The target is the arsenical resistance operon transcriptional repressor ArsD from Arthrobacter.

Target sequence: MPAIRIYEDHADTGAGGPDTDQTLMDLADNVRHLQSLGADIVRYDLASEPAAFTQGEIVRMFMQHIGSKGLPLTTVDGITVGTGTYPNRQQLLTFAGLDKATQE

Starting minibinder: SEEEKIKKFEEKLMKILKIFGRPIPGREPEVEVDFEGINFPKEDYPLIIKAVERVLKNRKLSEREREVLEKLIEYLKRKIKESQ

A model of the two together, with the target as the first chain:
Amino acid sequence: MPAIRIYEDHADTGAGGPDTDQTLMDLADNVRHLQSLGADIVRYDLASEPAAFTQGEIVRMFMQHIGSKGLPLTTVDGITVGTGTYPNRQQLLTFAGLDKATQE
Amino acid sequence: SEEEKIKKFEEKLMKILKIFGRPIPGREPEVEVDFEGINFPKEDYPLIIKAVERVLKNRKLSEREREVLEKLIEYLKRKIKESQ
């Protein structure tokens, strides 16, 4: 299973209002669903898991050169697939290899 | 100086390209780069454009890296117009 990592700064996104709240609730539901299917998805929050933001070359460089304002950062097997927006359900399925073209 | 700023921006751009310029092998990623999250000073946008133009002209870039920088120039030019 591809290693999907979503690096987030919830302190910054909390200022985004009701639309951001819904996006984060959708993300949580989608991640939980794909995890129940065996997907290797992990979410990291900067305040809660700061060490995770130092444990990969790409995320380390991201924090050094772009910073927390560029979050969220999504990587698959350590390679950037998204910045600044949260992945939607279809994107997560594709990253996990669980879309209908690869599931069947 | 202005030239020193441009060279600093060129170096930062090469680091940003390392972050965004690698496709996932065997998959067609839709990498959305939110340039608003990159903390560039608005007063320096014209200098950043010059730096992007220099990198595009003077460096060997992959097709993906070139695409990222071309999108960045379009973004910066749009933001300059919106602030006028």

All the structures and outcomes here are computed predictions, not measurements.

## Step 1: Glu32Lys

Introducing Glu32Lys into the binder leaves its predicted affinity about the same. This reverses a charge on the first strand, but neither version docks reliably enough for contacts to be read. The starting design remains the baseline.

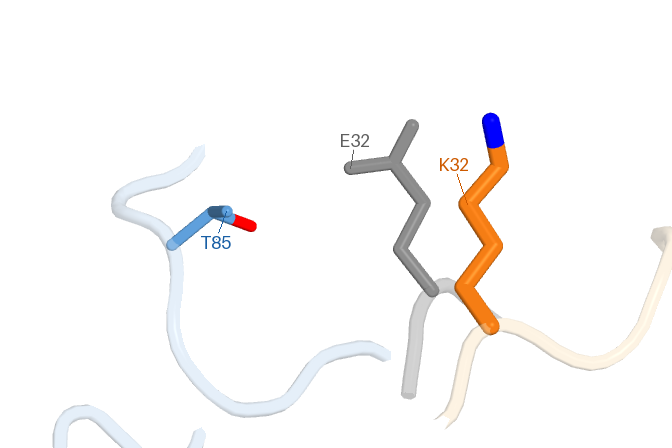
Glu32Lys near target Thr85, with the old side chain in gray, the new one in orange and target residues in blue. Each close-up shows one of several predicted models, with close polar atoms joined by dashes; the text follows the consensus of the predictions, so the two can differ.

## Step 2: Lys12Arg/Arg22Ala/Glu32Asn

With Lys12Arg/Arg22Ala/Glu32Asn, predicted binding stays put. The first helix keeps its positive charge, while a loop and the strand each lose a charged side chain. There is still no dependable binding mode, and the changes are dropped.

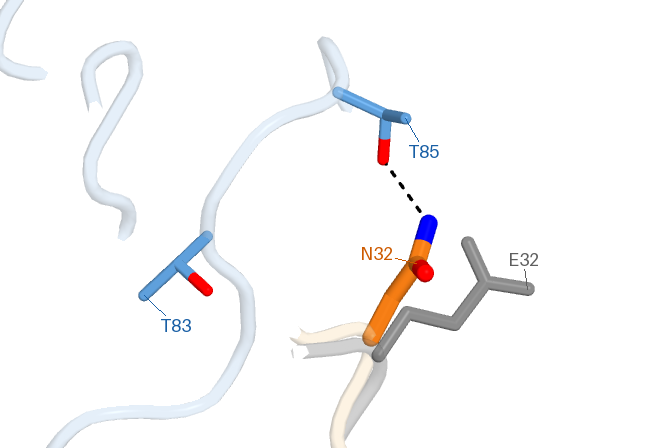
Glu32Asn with target Thr83 and Thr85.

## Step 3: Ile16Lys

The modelled interface after Ile16Lys is plausibly less stable. Putting a charge in place of a hydrophobic side chain on the first helix could cost packing, though without a settled complex that is a guess. Ile16 stays.

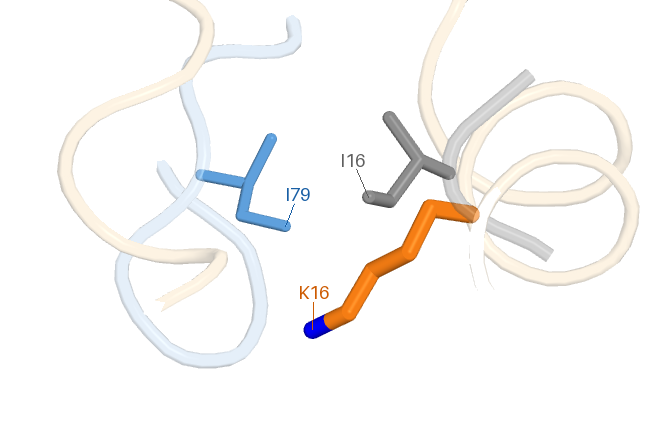
Ile16Lys near target Ile79, with the old binder laid onto the new pose.

## Step 4: Arg27Lys

For Arg27Lys, the computed verdict is neutral. This conservative loop change preserves the positive charge and leaves the binder's placement unresolved, so the baseline keeps Arg27.

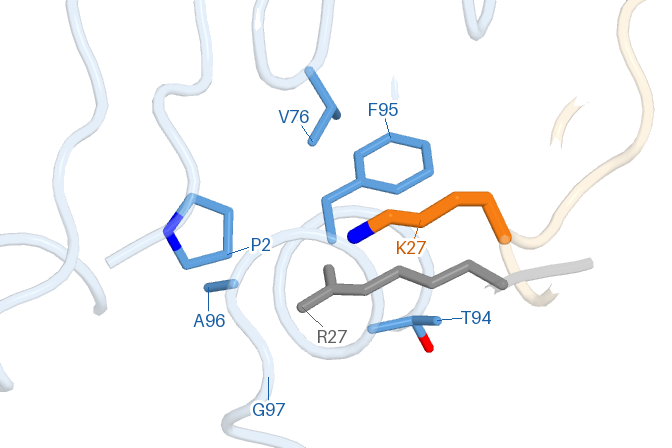
Arg27Lys among target residues including Val76, Thr94 and Phe95.

## Step 5: Ile16Leu/Ile19Trp/Gly37Gln

Ile16Leu/Ile19Trp/Gly37Gln likely gives a looser binder than the baseline, going by the prediction. Two hydrophobic side chains on the first helix change shape, and a loop loses a flexible glycine. No trustworthy contacts show which matters, and none is kept.

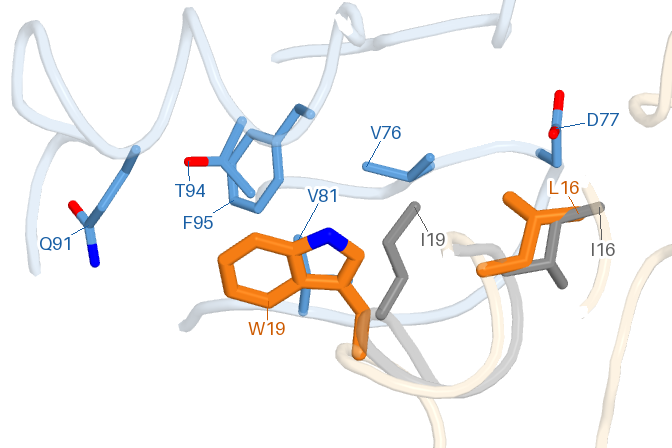
Ile19Trp and Ile16Leu near target Val76, Val81 and Phe95, with the old binder laid onto the new pose.

## Step 6: Asp34Asn

Introducing Asp34Asn increases the binder's predicted affinity. A well-defined complex appears for the first time, with Asn34, on the binder's strand, hydrogen bonding to the backbone of target Lys69 and resting against target Gly70.

Asparagine is about the size of aspartate, but it is uncharged and can donate a hydrogen bond. That probably suits a stretch of exposed target backbone better. This variant becomes the baseline.

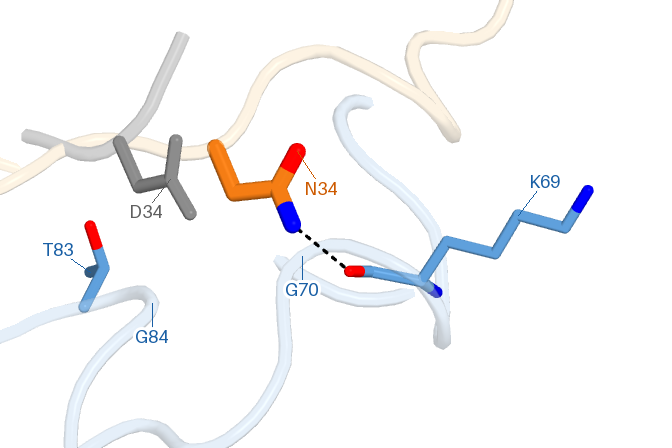
Asp34Asn with target Lys69, Gly70, Thr83 and Gly84.

## Step 7: Ile16Met

With Ile16Met, predicted binding goes down. Binder Ile16 lies against target His65, and with methionine the docking becomes uncertain again. Both residues are hydrophobic, so shape or rigidity may matter here. The baseline keeps isoleucine.

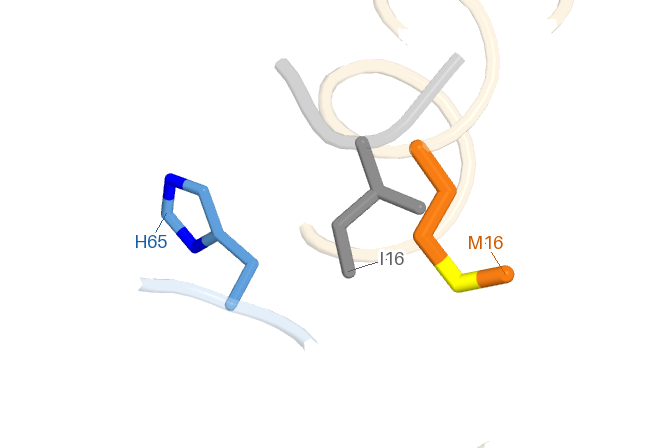
Ile16Met beside target His65.

## Step 8: Lys15Ala

After Lys15Ala, the modelled interface is plausibly as stable as before. Either residue reaches target His65 from the first helix, suggesting that this contact needs neither lysine's charge nor its length. The change is not carried forward.

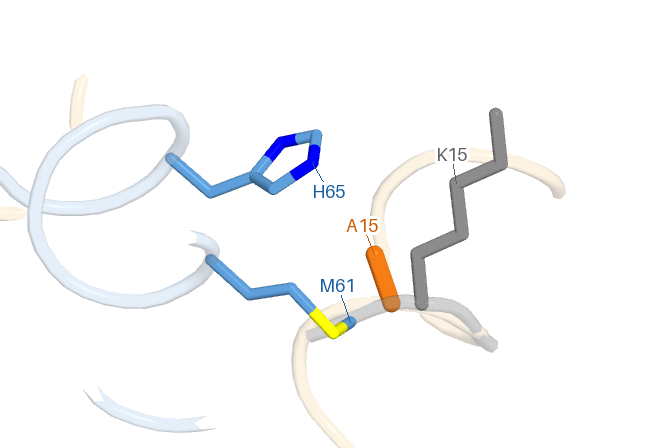
Lys15Ala with target Met61 and His65.

## Step 9: Gly37Asn

For Gly37Asn, the computed verdict is a loss. The loop glycine only grazes target Ile66 and Lys69, yet with asparagine the binder no longer settles into a clear position. Such faint contacts do not explain the result. Gly37 stays.

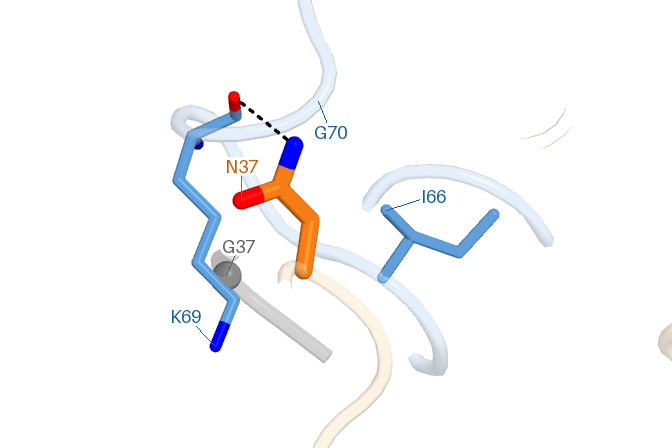
Gly37Asn with target Ile66, Lys69 and Gly70.

## Step 10: Gly37Lys

Gly37Lys is predicted to make the binder much tighter than the baseline. Where glycine hardly reached the target, lysine lies against target Gly70 and Gly84 and hydrogen bonds to the backbone of target Leu71. Glycines leave the backbone accessible, and a long side chain can lie across them while offering its amine to a carbonyl. Asparagine may have lacked that reach.

The binder also shifts. Its Pro29 now meets target Ile79, its Val31 meets target Thr80, and its Glu32 pairs backbone to backbone with target Val81. This is the new baseline.

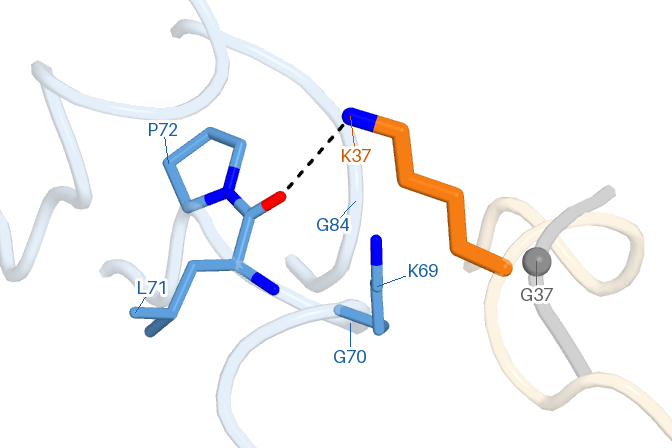
Gly37Lys with target Gly70, Leu71 and Gly84, with the old binder laid onto the new pose.

## Step 11: Lys15Asn/Ile19Phe/Pro29Lys/Glu32Ser

Introducing Lys15Asn/Ile19Phe/Pro29Lys/Glu32Ser sharply decreases predicted affinity. On the binder's helix, Asn15 still touches target His65, and Phe19 adds His65 to isoleucine's contacts with target Met61, Phe62 and Ile66. Binder Ser32 keeps the strand pairing but trades a hydrogen bond to target Gln91 for one to Thr85.

In the binder's loop, Lys29 loses proline's packing against target Ile79 and Val81, a hydrophobic surface unlikely to welcome a charge. Binder Ile16 and Val31 lose packing too. The blame cannot be assigned to one change, and all are discarded.

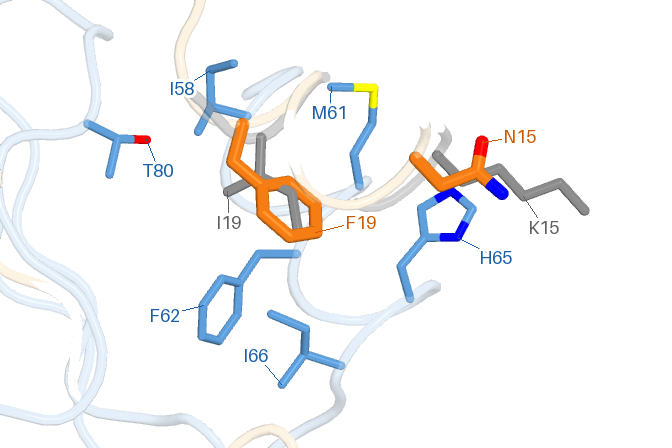
Ile19Phe and Lys15Asn with target Met61, Phe62, His65 and Ile66.

## Step 12: Pro23Glu

With Pro23Glu, predicted binding falls a long way. The loop proline has no lasting target contact, and glutamate only brushes target Ile79. Elsewhere, binder Phe20 gains packing and Arg22 forms a salt bridge with target Glu57, but binder Ile16, Pro29 and Val31 come away from target Ile66, Ile79 and Val81, respectively. Proline may hold the loop in a shape that positions other residues. It stays.

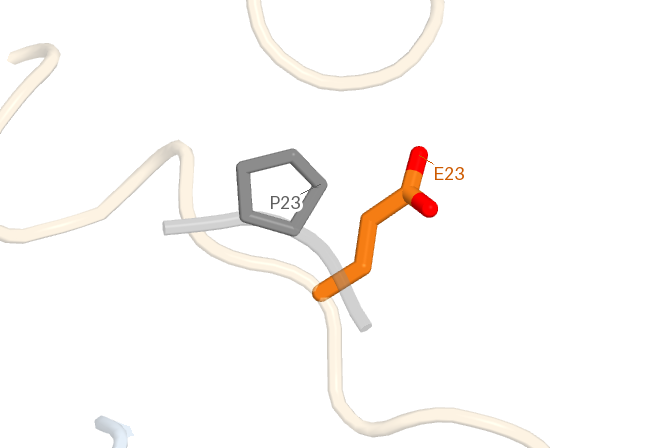
Pro23Glu, with no target residue close enough to draw.

## Step 13: Glu32Asn/Lys37Ser/Ile38Phe/Arg64Leu

The modelled interface after Glu32Asn/Lys37Ser/Ile38Phe/Arg64Leu is plausibly far less stable. Binder Asn32 keeps the strand pairing but loses target Thr85 and Gln91. Binder Ser37 retains target Gly70 without reaching Leu71 or Gly84, and Leu64, on the binder's third helix, cannot make arginine's hydrogen bond to the backbone of target Thr80.

Binder Phe38 meets target Ile66 more fully than isoleucine did, while binder Pro29 loses its packing. Several of these losses could contribute, and the baseline stands.

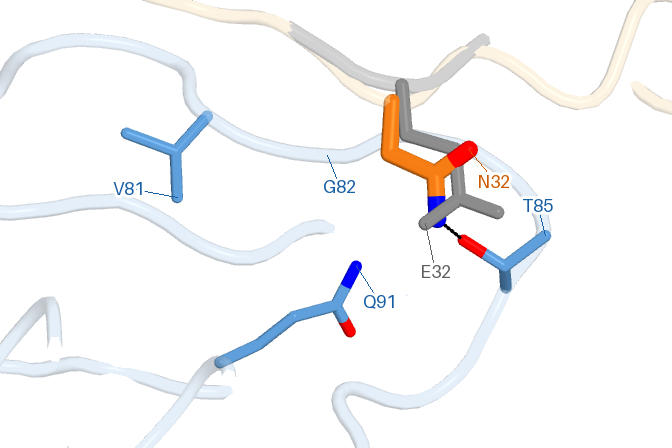
Glu32Asn with target Val81, Gly82, Thr85 and Gln91.

## Step 14: Ile19Phe

For Ile19Phe alone, the computed verdict is a large loss. Binder Ile19 nestles against target Met61, Phe62 and Ile66, with its backbone hydrogen bonded to target Thr80. With phenylalanine, no reliable complex emerges.

The site probably fits a branched aliphatic side chain better than a bulky ring, which agrees with the tryptophan in step 5 and the phenylalanine in step 11. Ile19 stays.

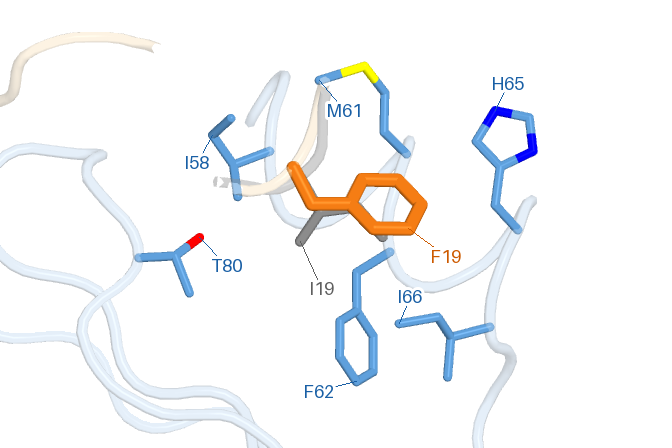
Ile19Phe laid onto the earlier design's pose, with target Met61, Phe62, Ile66 and Thr80.

## Step 15: Phe20Ser/Glu32Leu/Arg64Gln

Phe20Ser/Glu32Leu/Arg64Gln is expected to bind far more loosely than the baseline. On the first helix, phenylalanine's packing against target Thr80 gives way to glancing serine contacts. Binder Leu32 touches target Val81 but no longer pairs with its backbone, and binder Gln64 loses the hydrogen bond to target Thr80.

The binder shifts and finds new contacts, but its Lys18 and Pro29 lose their packing. Each change removes a contact with the same target strand, which may explain the result. None is kept.

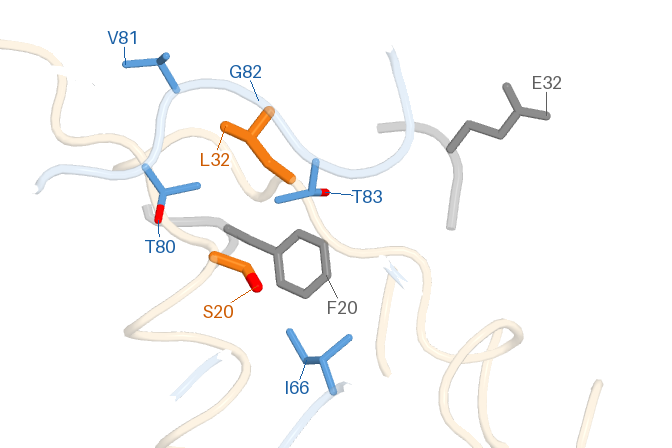
Glu32Leu and Phe20Ser near target Ile66, Thr80, Val81 and Thr83, with the old binder laid onto the new pose.

## Step 16: Phe9Trp/Ile16Tyr/Pro29Ile

Introducing Phe9Trp/Ile16Tyr/Pro29Ile increases predicted affinity. Binder position 9 makes no persistent target contact either way, and Tyr16 takes over isoleucine's contact with target Ile66. Binder Ile29 spans target Val81 and Phe95, where proline covered Ile79 and Val81.

Binder Arg22 gains a salt bridge with target Glu57, and binder Ile24 reaches target Val76. Binder Phe20 moves from target Thr80 to Ile66, which binder Ile19 lets go. Better hydrophobic coverage by the loop is a reasonable explanation, though no change is isolated. All three enter the baseline.

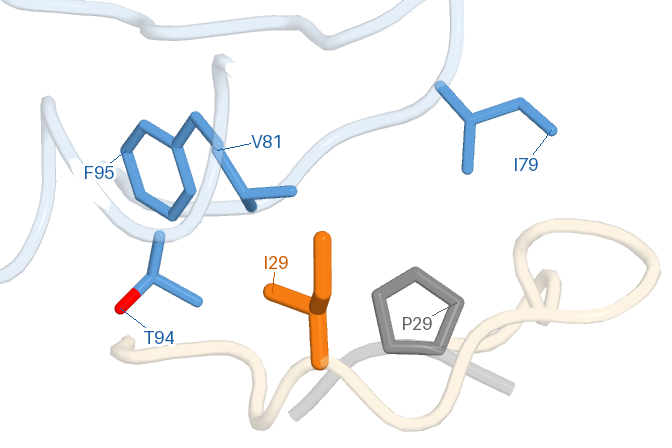
Pro29Ile with target Ile79, Val81, Thr94 and Phe95.

## Step 17: Lys18Glu/Phe20Leu/Glu32Gln/Leu69Ala

With Lys18Glu/Phe20Leu/Glu32Gln/Leu69Ala, predicted binding goes up. Binder Glu18 still rests on target Met61 but brings a like charge near target Glu57. Binder Leu20 keeps target Ile66 and gives up Thr83, while binder Gln32 retains only the backbone pairing. Position 69, on the binder's third helix, has no steady contact before or after.

Binder Ile19 gains target His65, and binder Ile24 loses target Val76. These contacts do not readily explain the gain, but the whole set is carried forward.

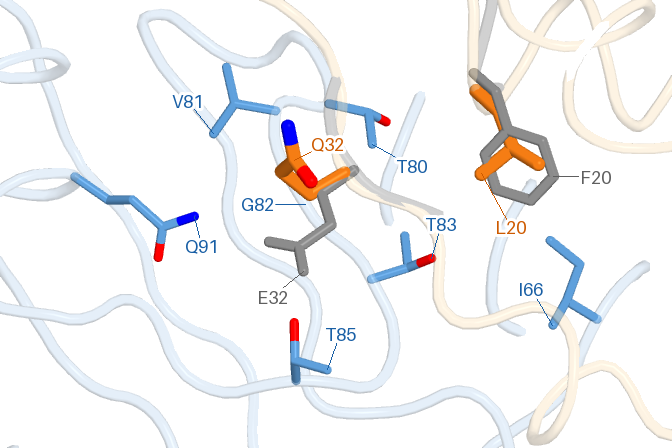
Glu32Gln and Phe20Leu with target Ile66, Val81, Thr83, Thr85 and Gln91.

## Step 18: Glu18Phe/Ile19Val/Ile24Val/Gln32Ala

The modelled interface after Glu18Phe/Ile19Val/Ile24Val/Gln32Ala is plausibly less stable. Binder Phe18 removes the like charge and lies against target Glu57, Ile58 and Met61, but the salt bridge from binder Arg22 disappears. The binder's shorter Val19 holds target Met61 and Phe62 while losing His65 and Ile66.

Binder Val24 still touches target Ile79, and binder Ala32 preserves the strand pairing. The thinner helix packing and missing salt bridge are likely contributors, and the baseline stands.

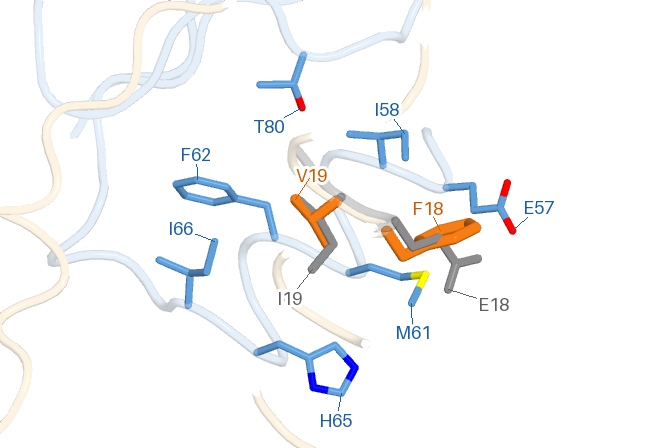
Ile19Val and Glu18Phe with target Glu57, Met61, Phe62, His65 and Ile66.

## The best design and what the target wants

The design from step 17 is the best overall, with far better predicted binding than the start and a confidently modelled interface.

Final sequence: SEEEKIKKWEEKLMKYLEILGRPIPGREIEVQVNFEKINFPKEDYPLIIKAVERVLKNRKLSEREREVAEKLIEYLKRKIKESQ

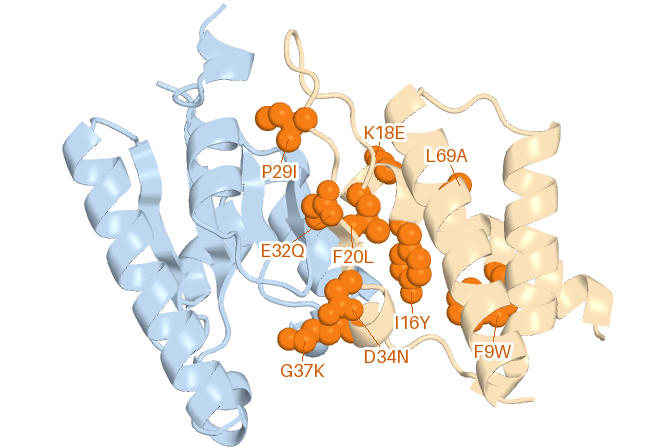
The final complex, with the target in pale blue, the binder in pale orange and side chains that differ from the start as orange spheres.

The predictions favor polar side chains that reach the target's exposed backbone around Gly70, Leu71 and Gly84. Binder Asn34 and especially Lys37 have the clearest support, since each helps as a single change. Binder positions 32 and 34 also pair backbone to backbone with target Val81 and Thr83. That pairing survives several side chains at 32, though it is partly lost in the leucine variant. Binder Arg27 adds hydrogen bonds to the backbone of target Thr94 and Phe95, and binder Arg64 to that of target Thr80.

They also favor covering two largely hydrophobic patches. Binder Ile19, flanked by Tyr16 and Leu20, covers the target helix at Met61, Phe62, His65 and Ile66, with binder Arg22 bridging to target Glu57 nearby. The binder's branched aliphatic Ile24, Ile29 and Val31 cover target Ile79, Val81 and Phe95.

The single binder changes that the predictions disfavor are phenylalanine at 19, glutamate in place of Pro23, lysine or methionine at 16, and asparagine at 37. With less certainty, since they appear only in combinations, the predictions also argue against a charge at 29, serine at 20 or 37, shortening Ile19 and replacing Arg64.